# Substitutions in a minibinder for a MEKHLA domain-containing protein

The target is a bacterial MEKHLA domain-containing protein.

Target sequence: MIANYNDAGLDLSYDPESYALMAESFEQSVGRSLTPEGQGAEWLYDQSPAVVLAHNTDADPRFIYANRAAQACFEYSWDEFITLPSRLSAEAPDRAERERLLNAVAANGFIADYRGLRIAKSGRRFYIENAIVWDLVDRSGCRRGQAATFDSWQDVQAD

Starting binder, our first reference: EMDPDDMTPEELEAAFDRLYAEAQGMPLTPNEARQLQTIRGLYRQYGKDDAPRLVRILRRFVAEVRAR

Predicted complex (target, then binder):
């Protein structure tokens, strides 16, 4: 199903350059495919059970991609996501997690088992423990942003 | 060889720029070239809060390339 007809006739959710950036960077860094064999941009956007998000390299980075799972999980539509600074969807990581992230991404292009508290549009807080965060590097070697994927989370329970 | 934790922001930026220029002049493998661009991007994104750590990361990168 085509998800984003309301993008003024432009379906950025299936943009092959955005998909290639995420998928090629993931395979090069993580060493496995982002999507199942035989699948591509449409599956990643429409059918993947995992949240997939990406943000750009601005000084205050903003989201540039969010699949349907991400939109459901964080309660933002595509149009809301691509105007959202990424810092508003998470609490700041503690010092140890920031250090793990910087060292791993610098050395390997990614970190696995990344942890943190996330915040949905409604203010609902949920915790992730096994996210993969990877750098987006295009074919000319230019860093274009950073992406994350995770397939499970736990809502923060009331006292 | 000053500890990055004792540097001013201006000293950190100068140190990072010097190390980056040094690394660009080295015969990097494709993976090392990717790592260097990642470190530069991380500095741009996180440098206001994490510049000392990023200078240490870049120092280690340069040292490792020289040692091979």
């Amino acid at each position: 199903m085509i998800a984003n007809y309301n993008d003024a006739g432009l379906d950025l959710s299936y943009d092959p350059e955005s998909y290639a950036l995420m998928a090629e960077s993931f395979e090069q860094s993580v060493g496995r495919s982002l999507t199942p064999e035989g699948q591509g941009a449409e599956w990643l956007y429409d059918q993947s059970p995992a949240v997939v998000l990406a943000h750009n390299t601005d000084a205050d980075p903003r989201f540039i991609y969010a699949n349907r799972a991400a939109q459901a999980c964080f309660e933002y539509s595509w149009d809301e996501f691509i105007t959202l600074p990424s810092r508003l969807s998470a609490e700041a990581p503690d010092r140890a997690e920031r250090e793990r992230l910087l060292n791993a991404v610098a050395a390997n292009g990614f970190i696995a088992d990344y942890r943190g508290l996330r915040i949905a549009k409604s203010g609902r807080r949920f915790y992730i423990e096994n996210a993969i965060v990877w750098d987006l590097v295009d074919r000319s070697g230019c860093r274009r942003g950073q992406a994350a994927t995770f397939d499970s989370w736990q809502d923060v329970q009331a006292d | 060889e000053m500890d990055p934790d004792d540097m001013t922001p201006e000293e950190l930026e100068a140190a990072f720029d010097r190390l980056y220029a040094e690394a660009q002049g080295m015969p990097l493998t494709p993976n090392e070239a990717r790592q260097l661009q990642t470190i530069r991007g991380l500095y741009r994104q996180y440098g206001k809060d994490d510049a000392p750590r990023l200078v240490r990361i870049l120092r280690r990168f340069v040292a490792e390339v020289r040692a091979r």

All structures and binding effects here are computed predictions, not measurements.

## Tyrosine at 42

Problem: If we put tyrosine in place of the binder's Leu42, should we expect improvement?

Solution: No, expect a steep decline. Leucine nestles against the target's nonpolar Leu102, Val105 and Ala106. Tyrosine may be too bulky there, though the variant has no reliable pose to confirm this.

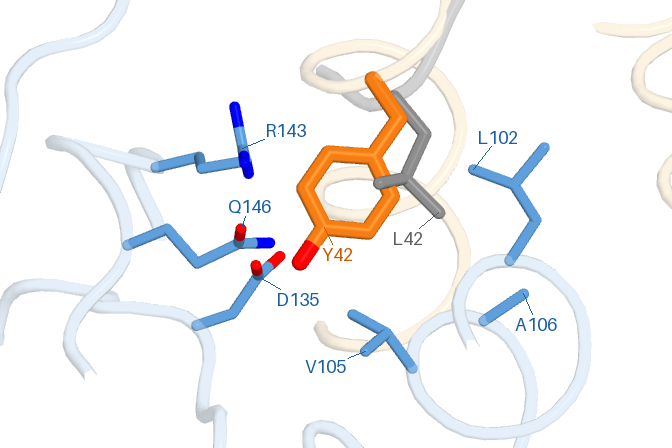
Tyrosine (orange) in place of Leu42 (gray), overlaid on the reference pose, with target residues including Leu102, Val105 and Ala106 in blue. Throughout, dashed lines are the polar contacts of just the one model drawn; the description keeps to bonds found in a majority of the models.

## Phenylalanine at 35

Problem: Does phenylalanine in place of Gln35 compromise recognition of the target?

Solution: Yes, predicted recognition suffers badly. Glutamine hydrogen-bonds to the backbone of target Ala107, which a phenyl ring cannot do. That explanation is tentative, since the variant cannot be placed with confidence.

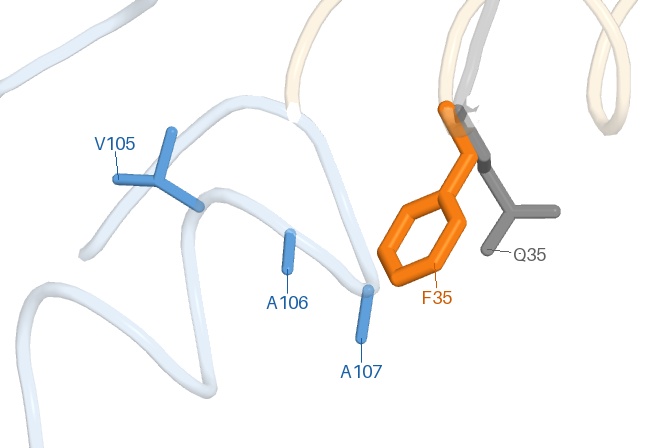
Phenylalanine in place of Gln35, overlaid on the reference pose beside target Val105, Ala106 and Ala107.

## Alanine at 40, valine at 53

Problem: Are alanine in place of Arg40 and valine in place of Arg53 likely to hurt the interaction?

Solution: No, they should help greatly, and this variant becomes the reference. Position 40 has no lasting contact either way. Valine gives up arginine's salt bridge to target Glu99 but still touches Glu99 and Leu102. Binder Gln45 gains contacts with target Thr57 and Asp58, and binder Arg60 a hydrogen bond to target Asn103. Shorter side chains may let the helix settle better, though neither substitution earns separate credit.

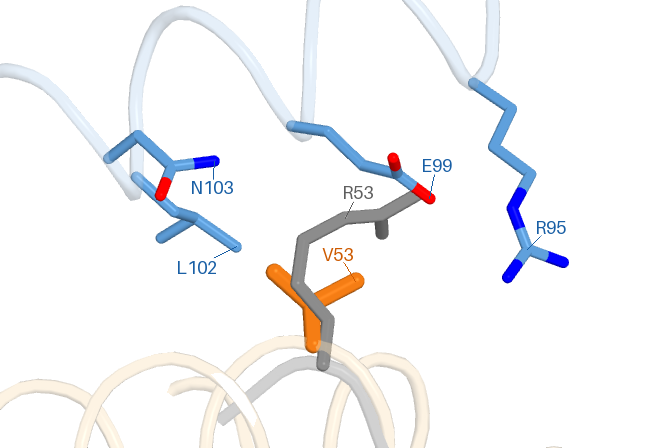
Valine in place of Arg53, near target Glu99 and Leu102.

## Alanine at 35, tyrosine at 45

Problem: Alanine in place of Gln35 and tyrosine in place of Gln45: keep or toss?

Solution: Toss; predicted binding worsens sharply. Alanine loses the bond to target Ala107 and only grazes Ala106. Tyrosine trades hydrogen bonds with the target's Asp58 backbone and Arg143 for one with His55, lying against His55 and Pro61. Either loss could matter.

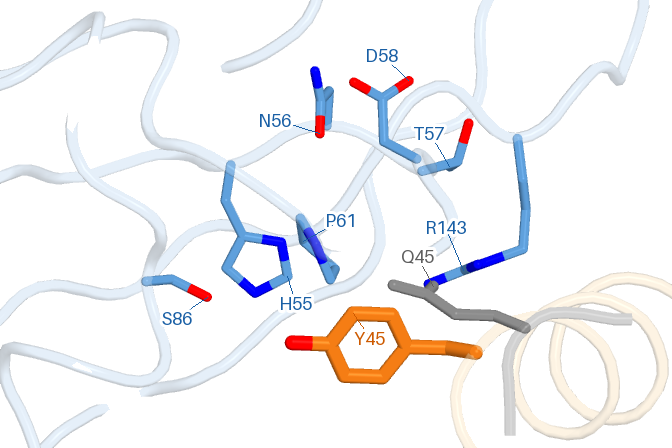
Tyrosine in place of Gln45, near target His55, Pro61 and Arg143.

## Glutamate at 60

Problem: Is binding lost with glutamate in place of Arg60?

Solution: No, a gain is predicted, and the reference takes on Glu60. Arginine's hydrogen bond to target Asn103 disappears and glutamate finds no steady partner, so the contacts do not explain the improvement.

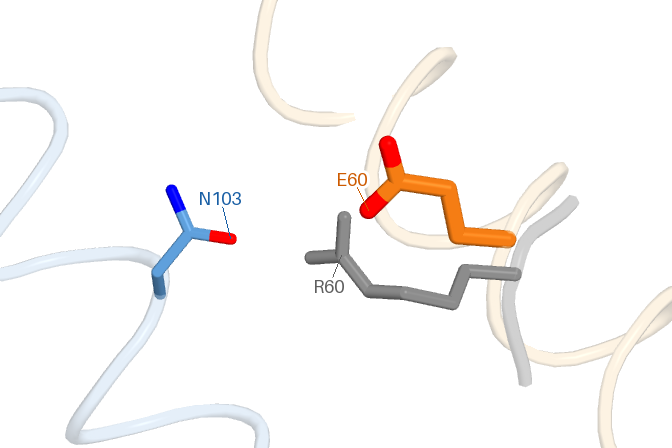
Glutamate in place of Arg60, near target Asn103.

## Proline at 34, arginine at 45

Problem: With proline in place of Arg34 and arginine in place of Gln45, should we expect improvement?

Solution: No, expect a large decline. Position 34 loses its hydrogen bond to the backbone of target Ala107, and proline may strain the helix. Arg45 leaves glutamine's target partners, Asn56, Thr57, Asp58 and Arg143, for His55 and Pro61. The binder shifts, bringing its Arg44 near target Arg143, where the positive charges may repel.

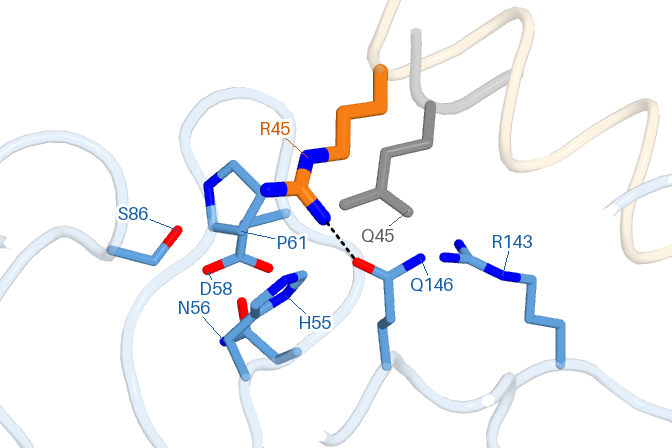
Arginine in place of Gln45, near target His55, Pro61 and Arg143.

## Tryptophan at 50, tyrosine at 56

Problem: Do tryptophan in place of Asp50 and tyrosine in place of Arg56 compromise recognition?

Solution: Yes, severely, the prediction says. Tryptophan cannot reproduce aspartate's salt bridge to target Arg98, a loss that may outweigh removing a positive charge near target Arg95. No dependable pose emerges to check this.

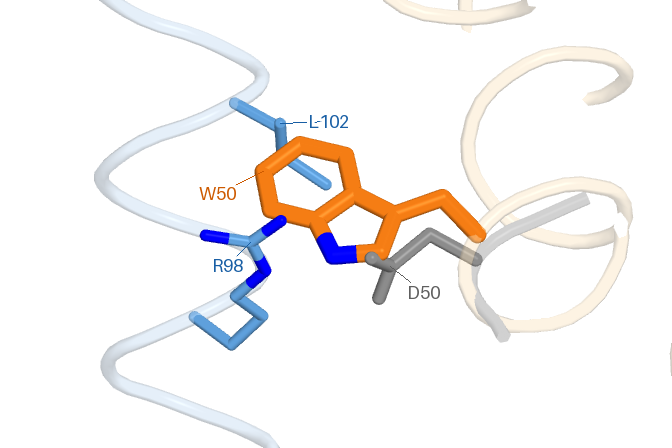
Tryptophan in place of Asp50, overlaid on the reference pose beside target Arg98 and Leu102.

## Glutamate at 14, tryptophan at 42

Problem: Are glutamate in place of Ala14 and tryptophan in place of Leu42 likely to hurt?

Solution: Yes, they likely hurt a great deal. Position 14 makes no consistent contact. Tryptophan keeps leucine's partners and reaches target Arg143, but binder Thr38 comes off target Val105. Crowding by the ring may outweigh a new salt bridge from binder Arg56 to target Glu99.

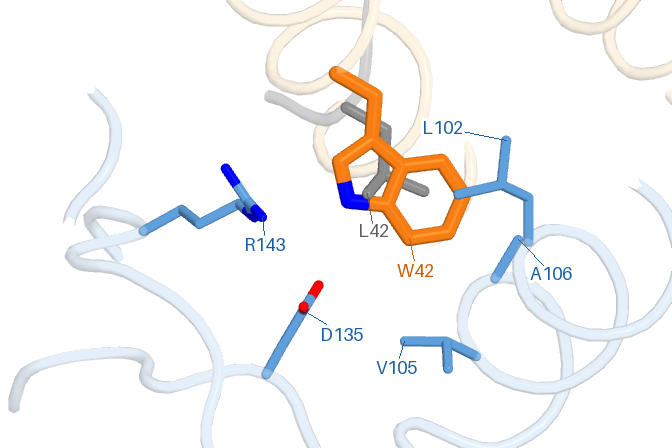
Tryptophan in place of Leu42, near target Leu102, Val105 and Arg143.

## Tryptophan at 38, leucine at 45

Problem: Tryptophan in place of Thr38 and leucine in place of Gln45: keep or toss?

Solution: Toss; modelled binding is much weaker. Position 38 moves from target Val105 to the stretch from Ala106 to Gly109, and binder Arg34 loses its bond to target Ala107. Leucine touches target His55, Pro61, Arg143 and Gln146 but cannot supply glutamine's hydrogen bonds. The new contacts apparently fail to compensate.

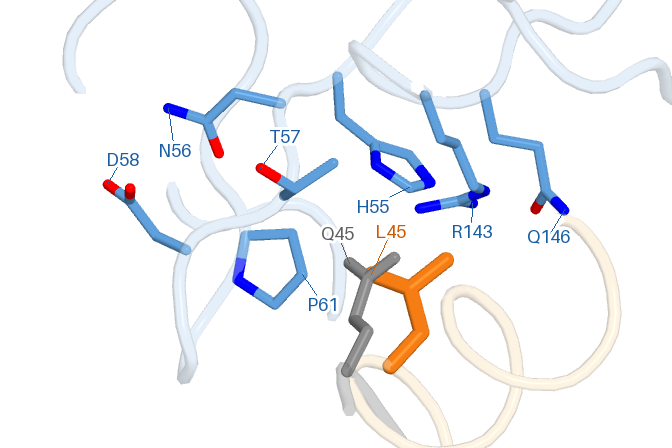
Leucine in place of Gln45, near target His55, Pro61, Arg143 and Gln146.

## Methionine at 42, alanine at 53

Problem: Is binding lost with methionine in place of Leu42 and alanine in place of Val53?

Solution: No, predicted binding improves, and both enter the reference. Methionine covers the same target patch as leucine, perhaps flexing to fit where rings cannot. Alanine still touches target Glu99. Binder Tyr46 now meets target Leu102, and binder Arg56 forms a salt bridge with target Glu99.

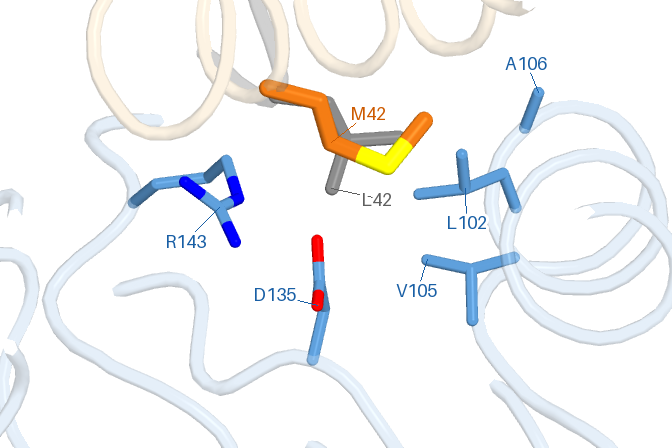
Methionine in place of Leu42, near target Leu102, Val105 and Ala106.

## Serine at 25, valine at 53

Problem: Should we expect improvement from serine in place of Gly25 and valine in place of Ala53?

Solution: No, expect no meaningful change; the reference stays. Position 25 has no stable target contact, and valine adds one with target Leu102 to no evident benefit. This hints that methionine drives the previous gain, although Ser25 clouds the comparison.

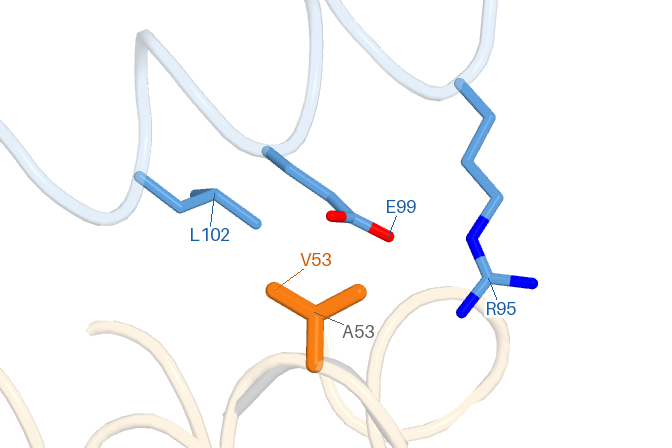
Valine in place of Ala53, near target Arg95, Glu99 and Leu102.

## Glutamate at 5 and 45

Problem: Does glutamate in place of both Asp5 and Gln45 compromise recognition?

Solution: No, predicted recognition is about the same, and the reference stands. Glu5 keeps the salt bridge to target Arg95 but approaches the target's like-charged Glu99. Glu45 loses the backbone bonds to target Asn56 and Asp58 while forming a salt bridge with Arg143. Binder Gln37 and Thr38 add hydrogen bonds, so gains and losses plausibly cancel.

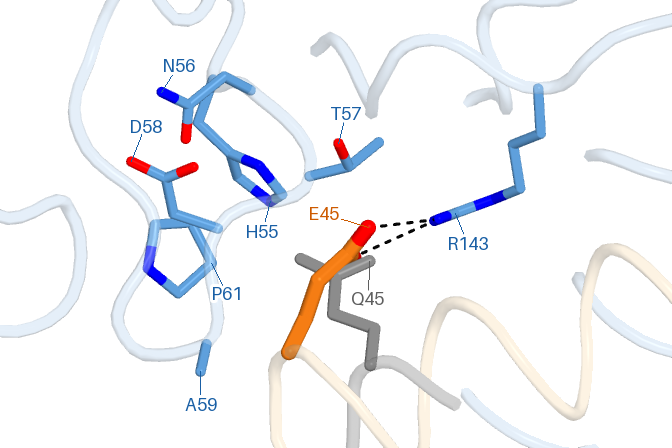
Glutamate in place of Gln45, near target Thr57, Pro61 and Arg143.

## Leucine at 45, tryptophan at 46

Problem: Are leucine in place of Gln45 and tryptophan in place of Tyr46 likely to hurt?

Solution: Yes, heavy damage is expected. Leucine lacks glutamine's hydrogen-bonding amide, and tryptophan enlarges a side chain resting on target Leu102. With the variant's pose uncertain, either could be responsible.

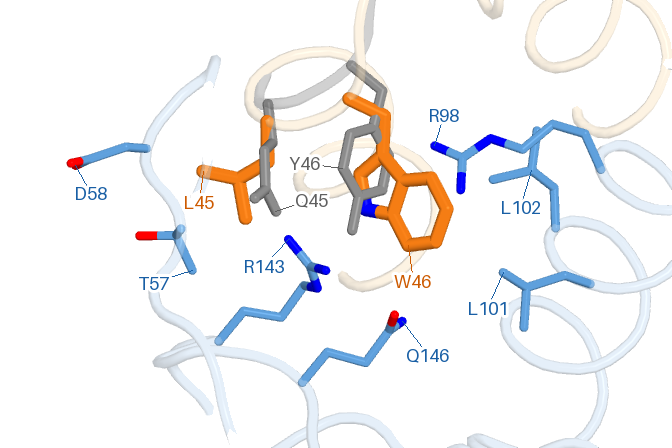
Leucine and tryptophan in place of Gln45 and Tyr46, overlaid on the reference pose beside target Thr57, Leu102 and Arg143.

## Tryptophan at 45

Problem: Tryptophan in place of Gln45: keep or toss?

Solution: Toss; computed binding falls steeply. The ring lies against target Asp135, Val137 and Arg143, and glutamine's hydrogen bonds vanish. Binder Tyr46 gains a bond to target Asp135, apparently too little in return. This lone substitution suggests that bulk cannot replace glutamine's polar fit.

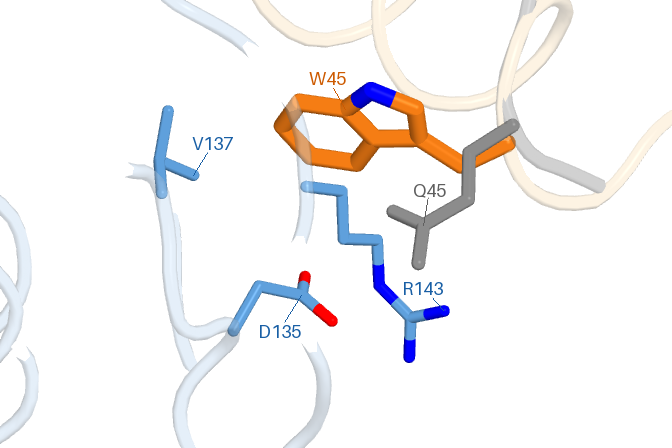
Tryptophan in place of Gln45, with the reference overlaid on the new pose, near target Asp135, Val137 and Arg143.

## Glutamate at 45, phenylalanine at 46

Problem: Is binding lost with glutamate in place of Gln45 and phenylalanine in place of Tyr46?

Solution: Yes, predicted binding declines. Glutamate again exchanges backbone bonds for a salt bridge to target Arg143, while position 46 leaves target Leu102 for His55, Pro61 and Gln146. Glu45 is tolerated alongside Glu5, so suspicion falls on phenylalanine, though no variant isolates it.

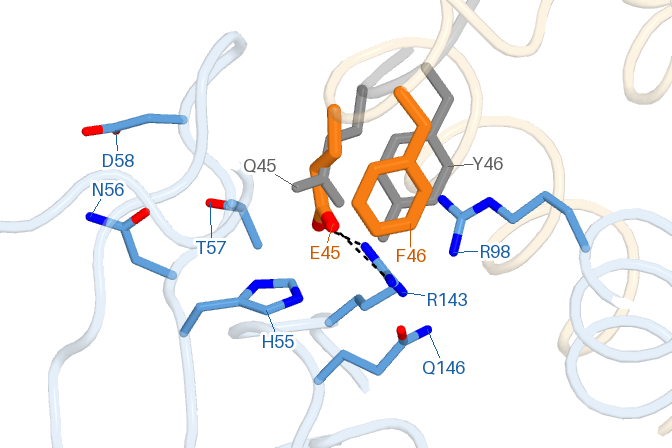
Glutamate and phenylalanine in place of Gln45 and Tyr46, near target His55, Thr57, Arg143 and Gln146.

## Tryptophan at 41

Problem: If we put tryptophan in place of Gly41, should we expect improvement?

Solution: No, expect a major decline. Glycine's backbone hydrogen-bonds to target Arg143, whereas tryptophan merely leans on it. Binder Gln45 loses its bonds to target Asn56 and Arg143, and binder Ile39 leaves target Ala106, suggesting that the ring wedges the surfaces apart.

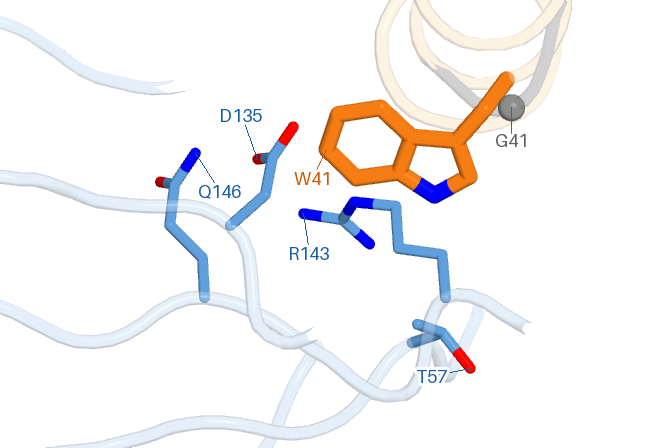
Tryptophan in place of Gly41, near target Thr57, Asp135, Arg143 and Gln146.

## What this target wants

The best design carries Ala40, Met42, Ala53 and Glu60. Its interface is confidently modelled, and its predicted binding far exceeds the starting binder's.

Final sequence: EMDPDDMTPEELEAAFDRLYAEAQGMPLTPNEARQLQTIAGMYRQYGKDDAPALVRILREFVAEVRAR

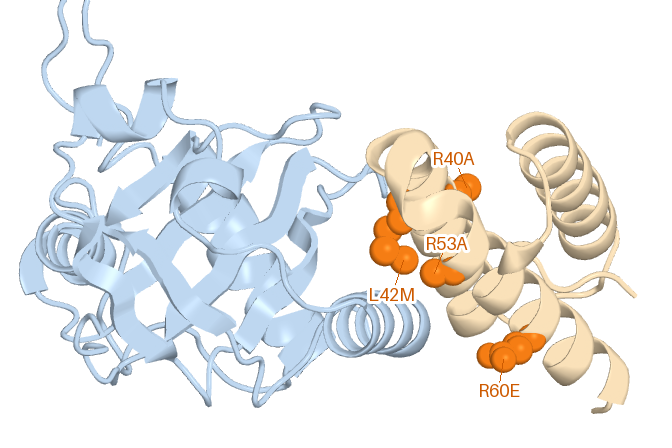
The final complex, with the target pale blue, the binder pale orange and side chains that differ from the start as orange spheres.

The predictions favor an interface carried by the binder's second helix. Position 42 suits a flexible nonpolar side chain, such as methionine, against target Leu102, Val105 and Ala106. Position 45 suits glutamine, which links the target's Asn56 and Asp58 backbone to its Arg143; glutamate can be tolerated.

They also favor keeping the binder's tiny Gly41 beside target Arg143 and, less directly, its hydrogen-bonding Arg34 and Gln35 at target Ala107, its Tyr46 on target Leu102 and its acidic Asp50 opposite target Arg98. Alanine or valine serves at 53, and glutamate beats arginine at 60.

Above all, avoid added bulk along this face: every variant with an aromatic ring at 35, 38, 41, 42, 45 or 50 is predicted to bind far worse, although several also carry a second substitution.